# Fitting a minibinder to an archaeal gelsolin-like domain

How does a small protein grip a surface where greasy side chains sit among charged ones? Burying hydrocarbon is favorable, but stripping water from a charge is costly unless a partner replaces it. Our target, a gelsolin-like domain-containing protein from Archaea, poses this problem to a 68-residue minibinder.

Target sequence: MDKFSKEVNNLQGIILRNGQKVTVEEKNANELFSEGQCAVFVDNTKKEIFLWKGKKSHARDRFSAAHLAENLDKREFGGAGRIIQDAKRIKKTIASSEIEDIPQGILRSSGI

Starting binder: DDDFDLDDFDDPFAREIRDMAIEYHKAELPGEALISVVELMLDDFSPRQRRVGRRMFRSFLRRLRAAA

Predicted structure:
Amino acid sequence: MDKFSKEVNNLQGIILRNGQKVTVEEKNANELFSEGQCAVFVDNTKKEIFLWKGKKSHARDRFSAAHLAENLDKREFGGAGRIIQDAKRIKKTIASSEIEDIPQGILRSSGI
Amino acid sequence: DDDFDLDDFDDPFAREIRDMAIEYHKAELPGEALISVVELMLDDFSPRQRRVGRRMFRSFLRRLRAAA
């Protein structure tokens, strides 16, 4: 546990699957990046949003993820954030990050 | 500007775009949000597919709105 002495990325995330919001807590990489789902991760320090769209994901989840990413950028970063969709970049960043759930208040305010 | 027939298309790509337009239509988003959200939804397609897909998306969305 090195949160005070390490430059670990702290990200907040949510999974969108079958029209449902699914938590990211206690999930491994295979569960975070299942091709049948989408996910959104946020780095509030760097103002970066990672939009994962599984190749077999449903249109509802792809829309919900894209809509959430856009709303988060506008509401949390004033439209000045970066939305990153490169799968290799997302997986590499997440592998070196501490991940927690996006707060429910933020999700409600984003219309999700 | 009706290059595609919503009811007669067998192309899996066109069906994907139609399904996206249906979800977008259900959400009742303002027109300004259309550009940014659509671009995020289409980002994993090739540049050619994105150009065609945007045109098809708008056509599907226009027809969905006219039918409502």
């Amino acid at each position: 546990m090195d949160k005070f002495s390490k430059e670990v990325n702290n990200l907040q995330g949510i999974i969108l699957r079958n029209g449902q919001k699914v938590t990211v807590e206690e999930k491994n990489a295979n569960e975070l990046f299942s091709e049948g789902q989408c996910a959104v991760f946020v780095d509030n320090t760097k103002k970066e949003i990672f939009l994962w769209k599984g190749k077999k994901s449903h249109a509802r989840d792809r829309f919900s993820a894209a809509h959430l990413a856009e709303n988060l950028d506008k509401r949390e970063f004033g439209g000045a954030g970066r939305i990153i969709q490169d799968a290799k970049r997302i997986k590499k960043t997440i592998a070196s990050s501490e991940i927690e759930d996006i707060p429910q208040g933020i999700l409600r305010s984003s219309g999700i | 500007d009706d290059d595609f027939d919503l009811d007669d298309f067998d192309d899996p790509f066109a069906r994907e775009i139609r399904d996206m337009a249906i979800e977008y239509h259900k959400a009742e988003l303002p027109g300004e949000a259309l550009i940014s959200v659509v671009e995020l939804m289409l980002d994993d397609f090739s540049p050619r597919q994105r150009r065609v897909g945007r045109r098809m998306f708008r056509s599907f969305l226009r027809r969905l709105r006219a039918a409502a």

Every structure and outcome here is a computed view of the interface, not a laboratory result. Each step mutates the best binder so far, called the parent.

## Step 1

Do glutamate 23 to leucine, leucine 40 to methionine, methionine 41 to tyrosine and phenylalanine 45 to tyrosine enhance affinity over the parent?

Prediction: No, it is greatly diminished. No reliable complex emerges. In the parent, binder Leu40 and Met41, in helix 2, rest against target Leu51, Phe63, Ala66 and Ile83. Tyrosine may crowd this patch, but any of the mutations could be responsible.

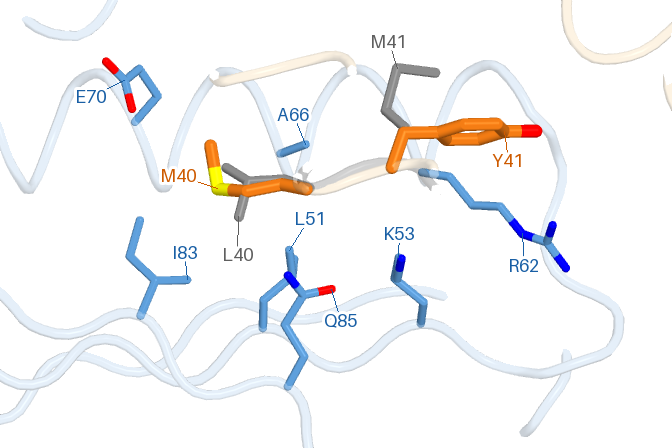
Leucine 40 to methionine and methionine 41 to tyrosine near target Leu51, Arg62 and Ala66, with old side chains gray, new ones orange and target residues blue. Here and below, any dashes link polar atoms that lie close in one sampled model; only those that persist from model to model count as bonds in the text.

## Step 2

With aspartate 19 to isoleucine, glutamate 23 to methionine, tyrosine 24 to phenylalanine and methionine 41 to glutamate, does the binder hold more tightly?

Prediction: No, far less tightly. Its placement becomes uncertain. Binder positions 23, 24 and 41 all normally touch target Phe63, and a carboxylate beside that ring may be costly to bury.

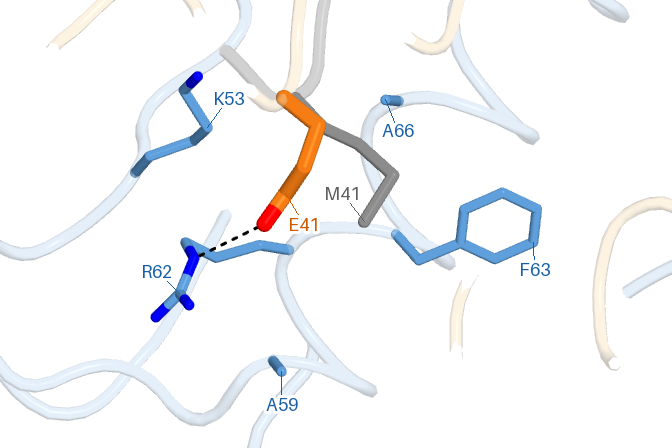
Methionine 41 to glutamate near target Lys53, Arg62 and Phe63.

## Step 3

Suppose we keep only variants that improve binding. Does methionine 41 to leucine with aspartate 43 to tyrosine qualify?

Prediction: It qualifies; binding goes up. Binder Leu41 gives up methionine's backbone hydrogen bonds but lies against target Arg62, Phe63 and Ala66. Binder Tyr43 meets target Gln85, as aspartate did, with a broader face. Better nonpolar fit plausibly outweighs binder Asp44's lost salt bridge to target Arg62. Both mutations carry forward.

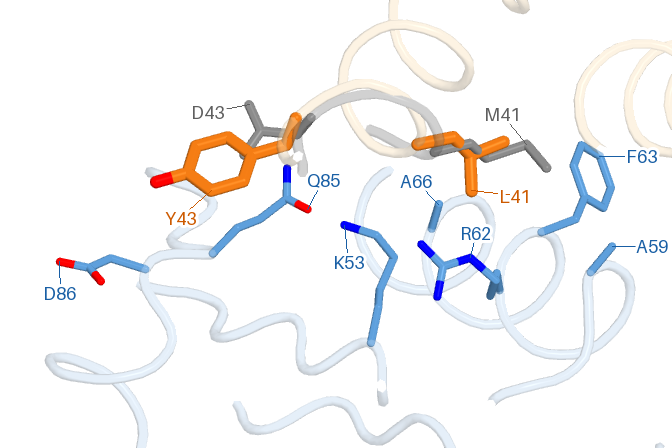
Methionine 41 to leucine and aspartate 43 to tyrosine near target Phe63, Ala66 and Gln85.

## Step 4

Would we anticipate weaker binding from serine 36 to glycine with leucine 40 to tyrosine?

Prediction: No, comparable binding is anticipated. Glycine loses serine's hydrogen bond to target Glu70, while tyrosine keeps leucine's contacts and adds target Leu51 and Glu70. The effects may cancel, or both be small. The parent stays.

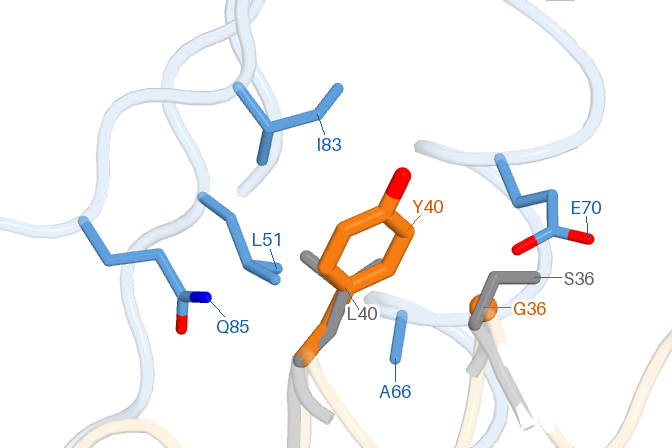
Leucine 40 to tyrosine and serine 36 to glycine near target Leu51, Glu70 and Ile83.

## Step 5

Is affinity enhanced by methionine 20 to leucine, serine 36 to alanine, valine 37 to leucine and leucine 41 to asparagine?

Prediction: No, it is diminished. Binder Asn41 only grazes the surface leucine covered, and Ala36 cannot hydrogen-bond to target Glu70. Binder Leu37 reaches target Ala66 but leaves Phe63. A small polar amide seems poorly suited to this greasy patch.

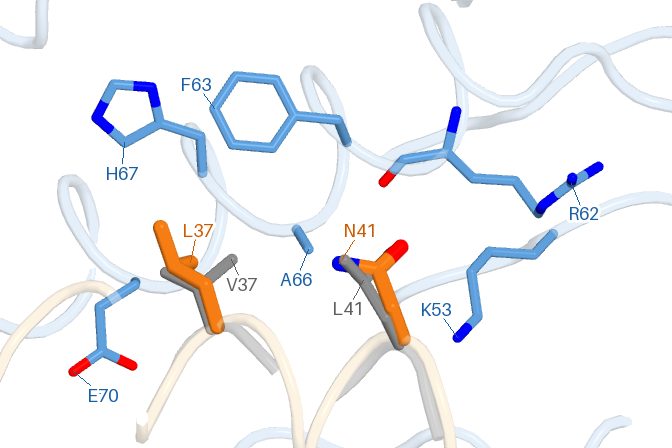
Valine 37 to leucine and leucine 41 to asparagine near target Phe63, Ala66 and His67.

## Step 6

Do glutamate 16 to arginine, tyrosine 24 to glutamine, leucine 29 to asparagine and leucine 40 to lysine tighten binding?

Prediction: No, they loosen it greatly. The model finds no convincing arrangement. Binder Glu16 had paired with target Arg62, which arginine would likely repel, and lysine would bring charge to target Ala66 and Ile83.

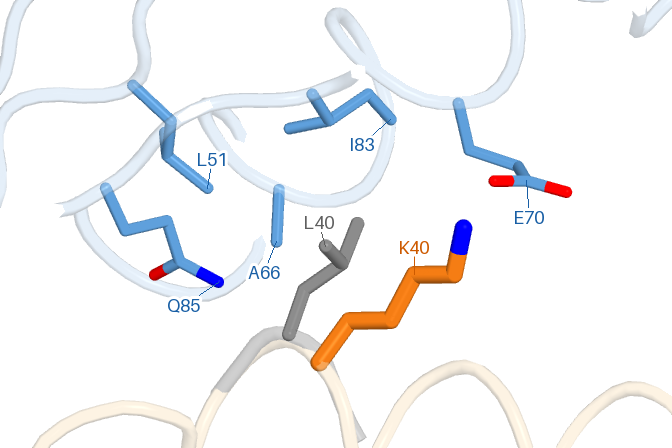
Leucine 40 to lysine, overlaid on the earlier design's pose, near target Ala66 and Ile83.

## Step 7

If only improvements count, does glutamate 23 to isoleucine with valine 37 to histidine qualify?

Prediction: It doesn't; binding falls sharply. No dependable pose remains. Both original side chains touch target Phe63. Histidine's polar ring may fit badly there, and beta-branched isoleucine may disfavor helix 1.

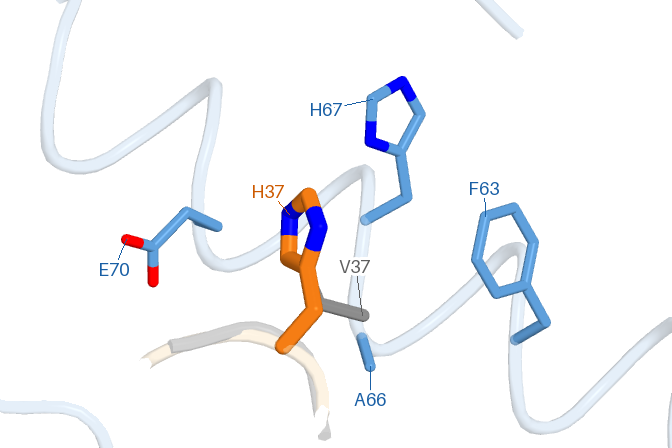
Valine 37 to histidine near target Phe63, His67 and Glu70.

## Step 8

Should we expect methionine 20 to leucine with valine 37 to leucine to weaken binding?

Prediction: No, much better binding is expected. Binder Leu20 settles on target Ala59, where methionine had no lasting contact. Binder Leu37 keeps valine's target partners, Phe63, His67 and Glu70, and adds Ala66, apparently filling spare room. Binder Asp44 regains target Arg62. Both mutations carry forward.

Step 5 included this same pair, so its mutations at 36 and 41 together account for the difference.

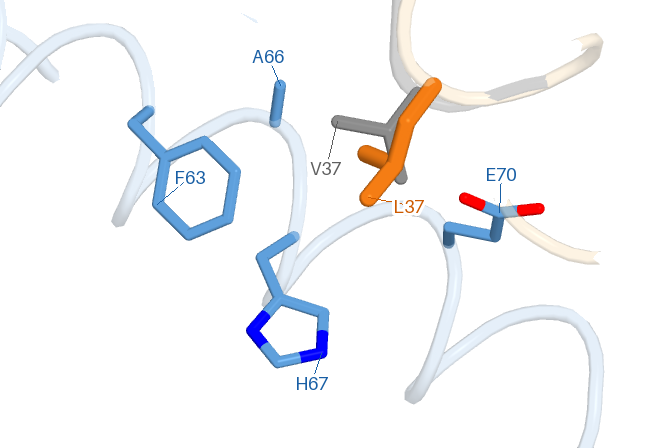
Valine 37 to leucine near target Phe63, Ala66 and His67.

## Step 9

Does leucine 37 to valine with tyrosine 43 to aspartate show enhanced affinity?

Prediction: No, greatly diminished. Shorter valine loses target Ala66 and His67, while aspartate still touches target Gln85. The contacts point toward position 37, though neither reversal is tested alone.

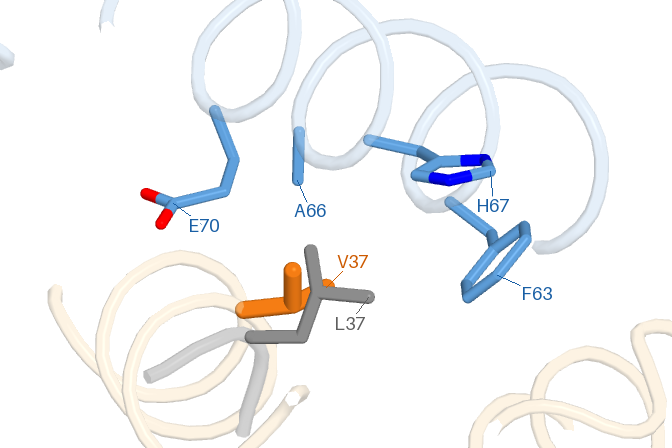
Leucine 37 to valine near target Phe63, Ala66 and His67.

## Step 10

Is binding tighter with leucine 20 to phenylalanine, glutamate 23 to arginine, leucine 40 to tyrosine and aspartate 44 to glycine?

Prediction: No, it is far looser. The binder has no trustworthy placement. Arginine would approach target Arg60, and glycine cannot pair with target Arg62. Binder Tyr40 was tolerated in step 4, so suspicion leans toward the others.

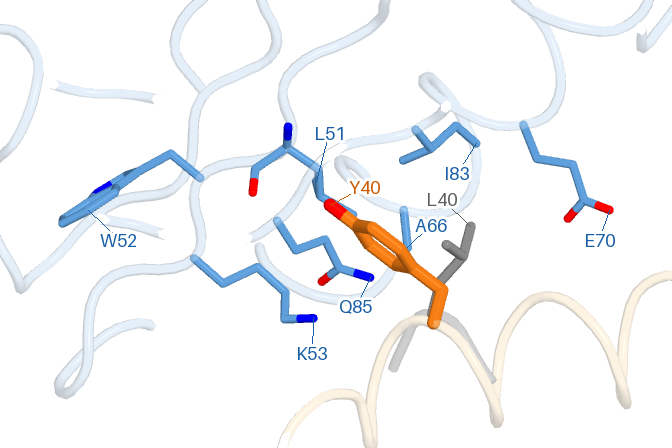
Leucine 40 to tyrosine, overlaid on the earlier design's pose, near target Leu51, Ala66 and Ile83.

## Step 11

Do aspartate 7 to serine, leucine 34 to aspartate, isoleucine 35 to glutamate and arginine 48 to glutamate qualify as an improvement?

Prediction: They qualify; binding goes up. Binder Asp34, in the loop before helix 2, forms a new salt bridge with target Lys74, despite the like charge of target Glu70 nearby. The other mutated residues make no lasting target contact, so the bridge is a plausible but unisolated cause. All four carry forward.

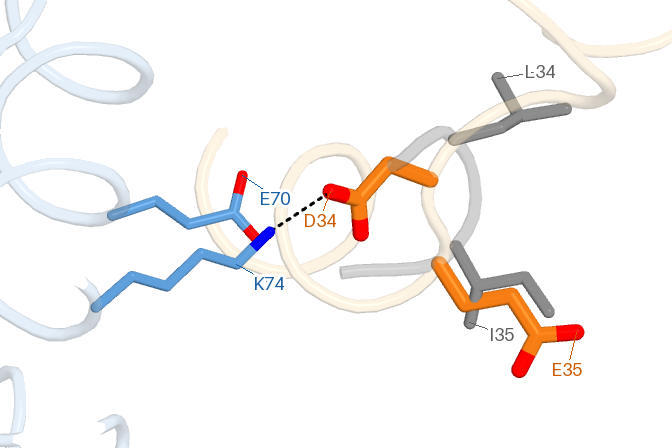
Leucine 34 to aspartate and isoleucine 35 to glutamate, with target Glu70 and Lys74.

## Step 12

Would we anticipate poorer binding from aspartate 34 to lysine with aspartate 44 to phenylalanine?

Prediction: Yes, much weaker binding is anticipated. The complex is no longer confidently modelled. These loop aspartates had paired with target Lys74, Lys53 and Arg62, and neither replacement offers a negative charge.

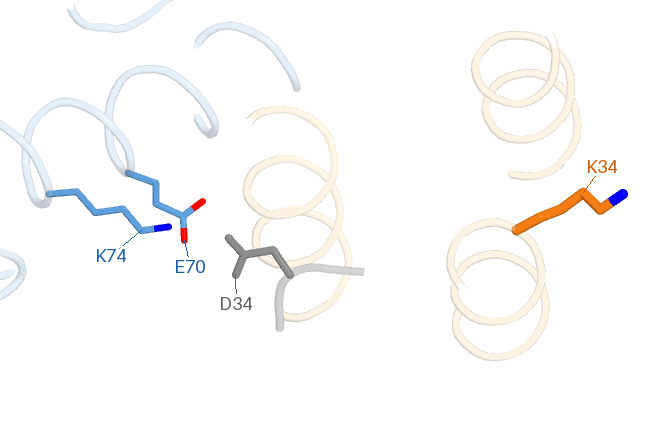
Aspartate 34 to lysine, overlaid on the earlier design's pose, near target Glu70 and Lys74.

## Step 13

Does serine 36 to methionine with leucine 41 to alanine enhance affinity?

Prediction: No, it diminishes it greatly. Methionine leans on target Glu70, but alanine loses target Phe63 and scarcely reaches Ala66. A methyl group probably leaves a gap where leucine sat.

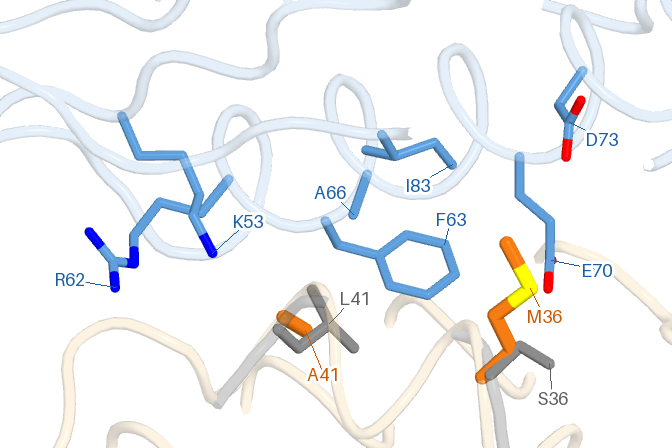
Leucine 41 to alanine and serine 36 to methionine near target Phe63, Ala66 and Glu70.

## Step 14

Do leucine 20 to valine, aspartate 34 to serine, glutamate 39 to threonine and aspartate 44 to glutamate give a tighter hold?

Prediction: No, a far looser one. Valine loses target Ala59, serine loses target Lys74, and binder Glu44 keeps target Lys53 but not Arg62. These losses may add up.

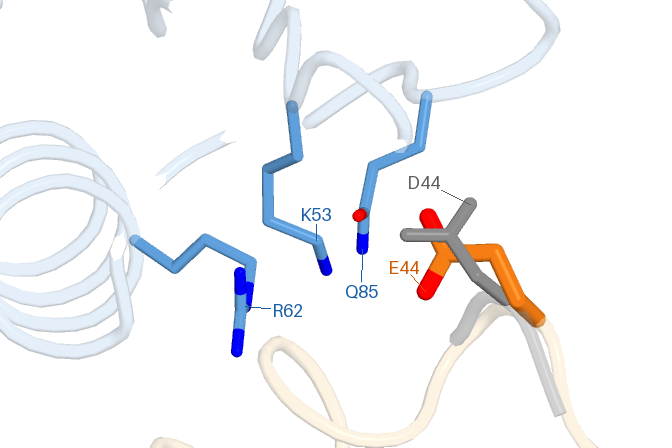
Aspartate 44 to glutamate near target Lys53 and Arg62.

## Step 15

Do tyrosine 24 to isoleucine, leucine 37 to phenylalanine, glutamate 39 to phenylalanine and leucine 40 to methionine earn a place by improving binding?

Prediction: They don't; binding drops steeply. No credible docking survives. Binder Tyr24 and Leu37 both rest on target Phe63 in the parent, and reshaping them may spoil the fit, however greasy the replacements.

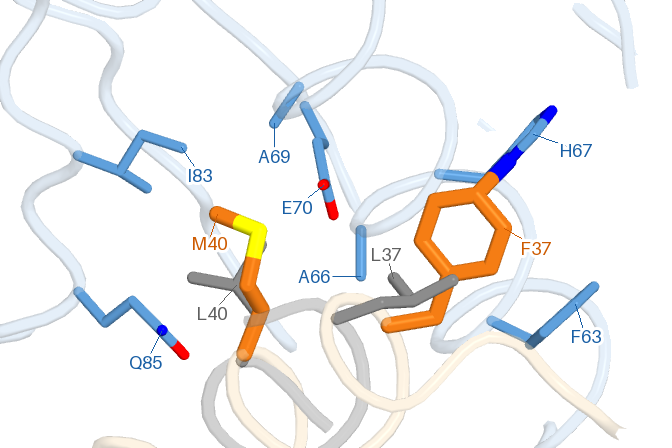
Leucine 40 to methionine and leucine 37 to phenylalanine near target Phe63, Ala66 and Ile83.

## Step 16

Should glutamate 23 to methionine with glutamate 39 to methionine bind less well?

Prediction: Yes, far weaker binding is expected. Binder Met23 keeps glutamate's target neighbors, Ala59, Arg60 and Phe63, and Met39 still just brushes target Gln85. Elsewhere, binder Leu29 leaves target His67 and binder Asp44 leaves target Arg62. Contacts at the mutated sites do not explain so large a drop.

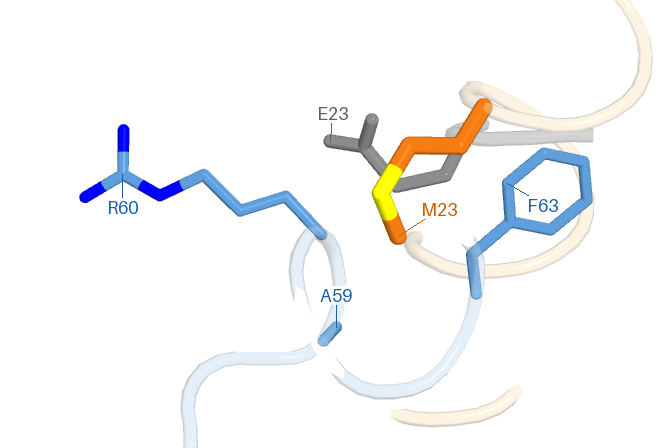
Glutamate 23 to methionine near target Ala59, Arg60 and Phe63.

## Step 17

Is affinity enhanced by aspartate 19 to asparagine with glutamate 23 to arginine?

Prediction: No, it is diminished. Asparagine, like aspartate, only skims target Ala59. Arginine preserves glutamate's packing but brings positive charge close to target Arg60, suggesting repulsion. Binder Leu29 also loses target His67.

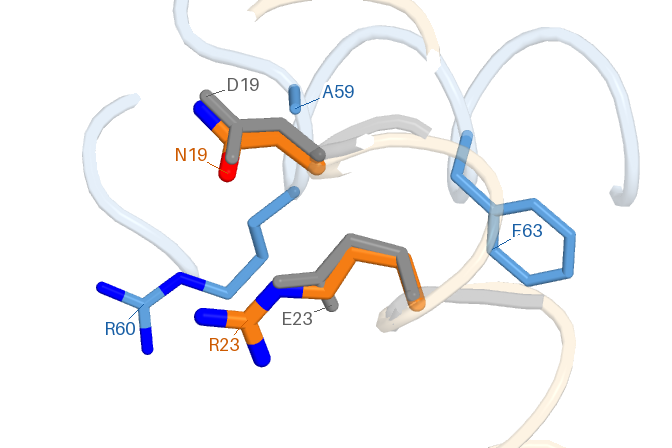
Glutamate 23 to arginine and aspartate 19 to asparagine near target Ala59, Arg60 and Phe63.

## What this target wants

The best design combines the mutations of steps 3, 8 and 11. It is predicted to bind far better than the start, with a confidently modelled interface.

Final binder: DDDFDLSDFDDPFAREIRDLAIEYHKAELPGEADESLVELLLYDFSPEQRRVGRRMFRSFLRRLRAAA

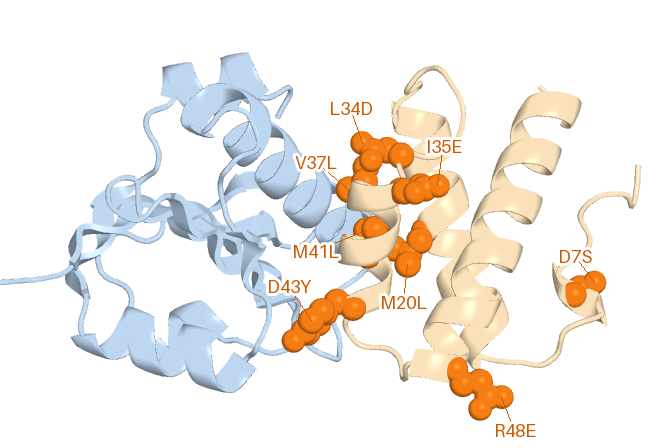
The final complex, with the target pale blue, the binder pale orange and side chains differing from the start as orange spheres.

The predictions favor a fitted nonpolar center. Binder leucines 37 and 41 cover target Phe63 and Ala66, while binder Leu40 meets target Leu51, Ala66 and Ile83. Around them, binder Leu20 rests on target Ala59, binder Tyr24 and Ala27 on target Phe63, binder Leu29 on target His67, and binder Tyr43 on target Gln85.

At the rim they favor acids: binder Asp34 for target Lys74, binder Asp44 for target Lys53 and Arg62, and binder Glu23 beside target Arg60. Every variant replacing Glu23 fares worse, though always alongside other mutations.

They disfavor small, polar or charged replacements for the central leucines, aromatic rings at binder positions 37 and 41, and positive charges facing the target's basic residues. Because mutations always arrive in groups, each preference remains an inference.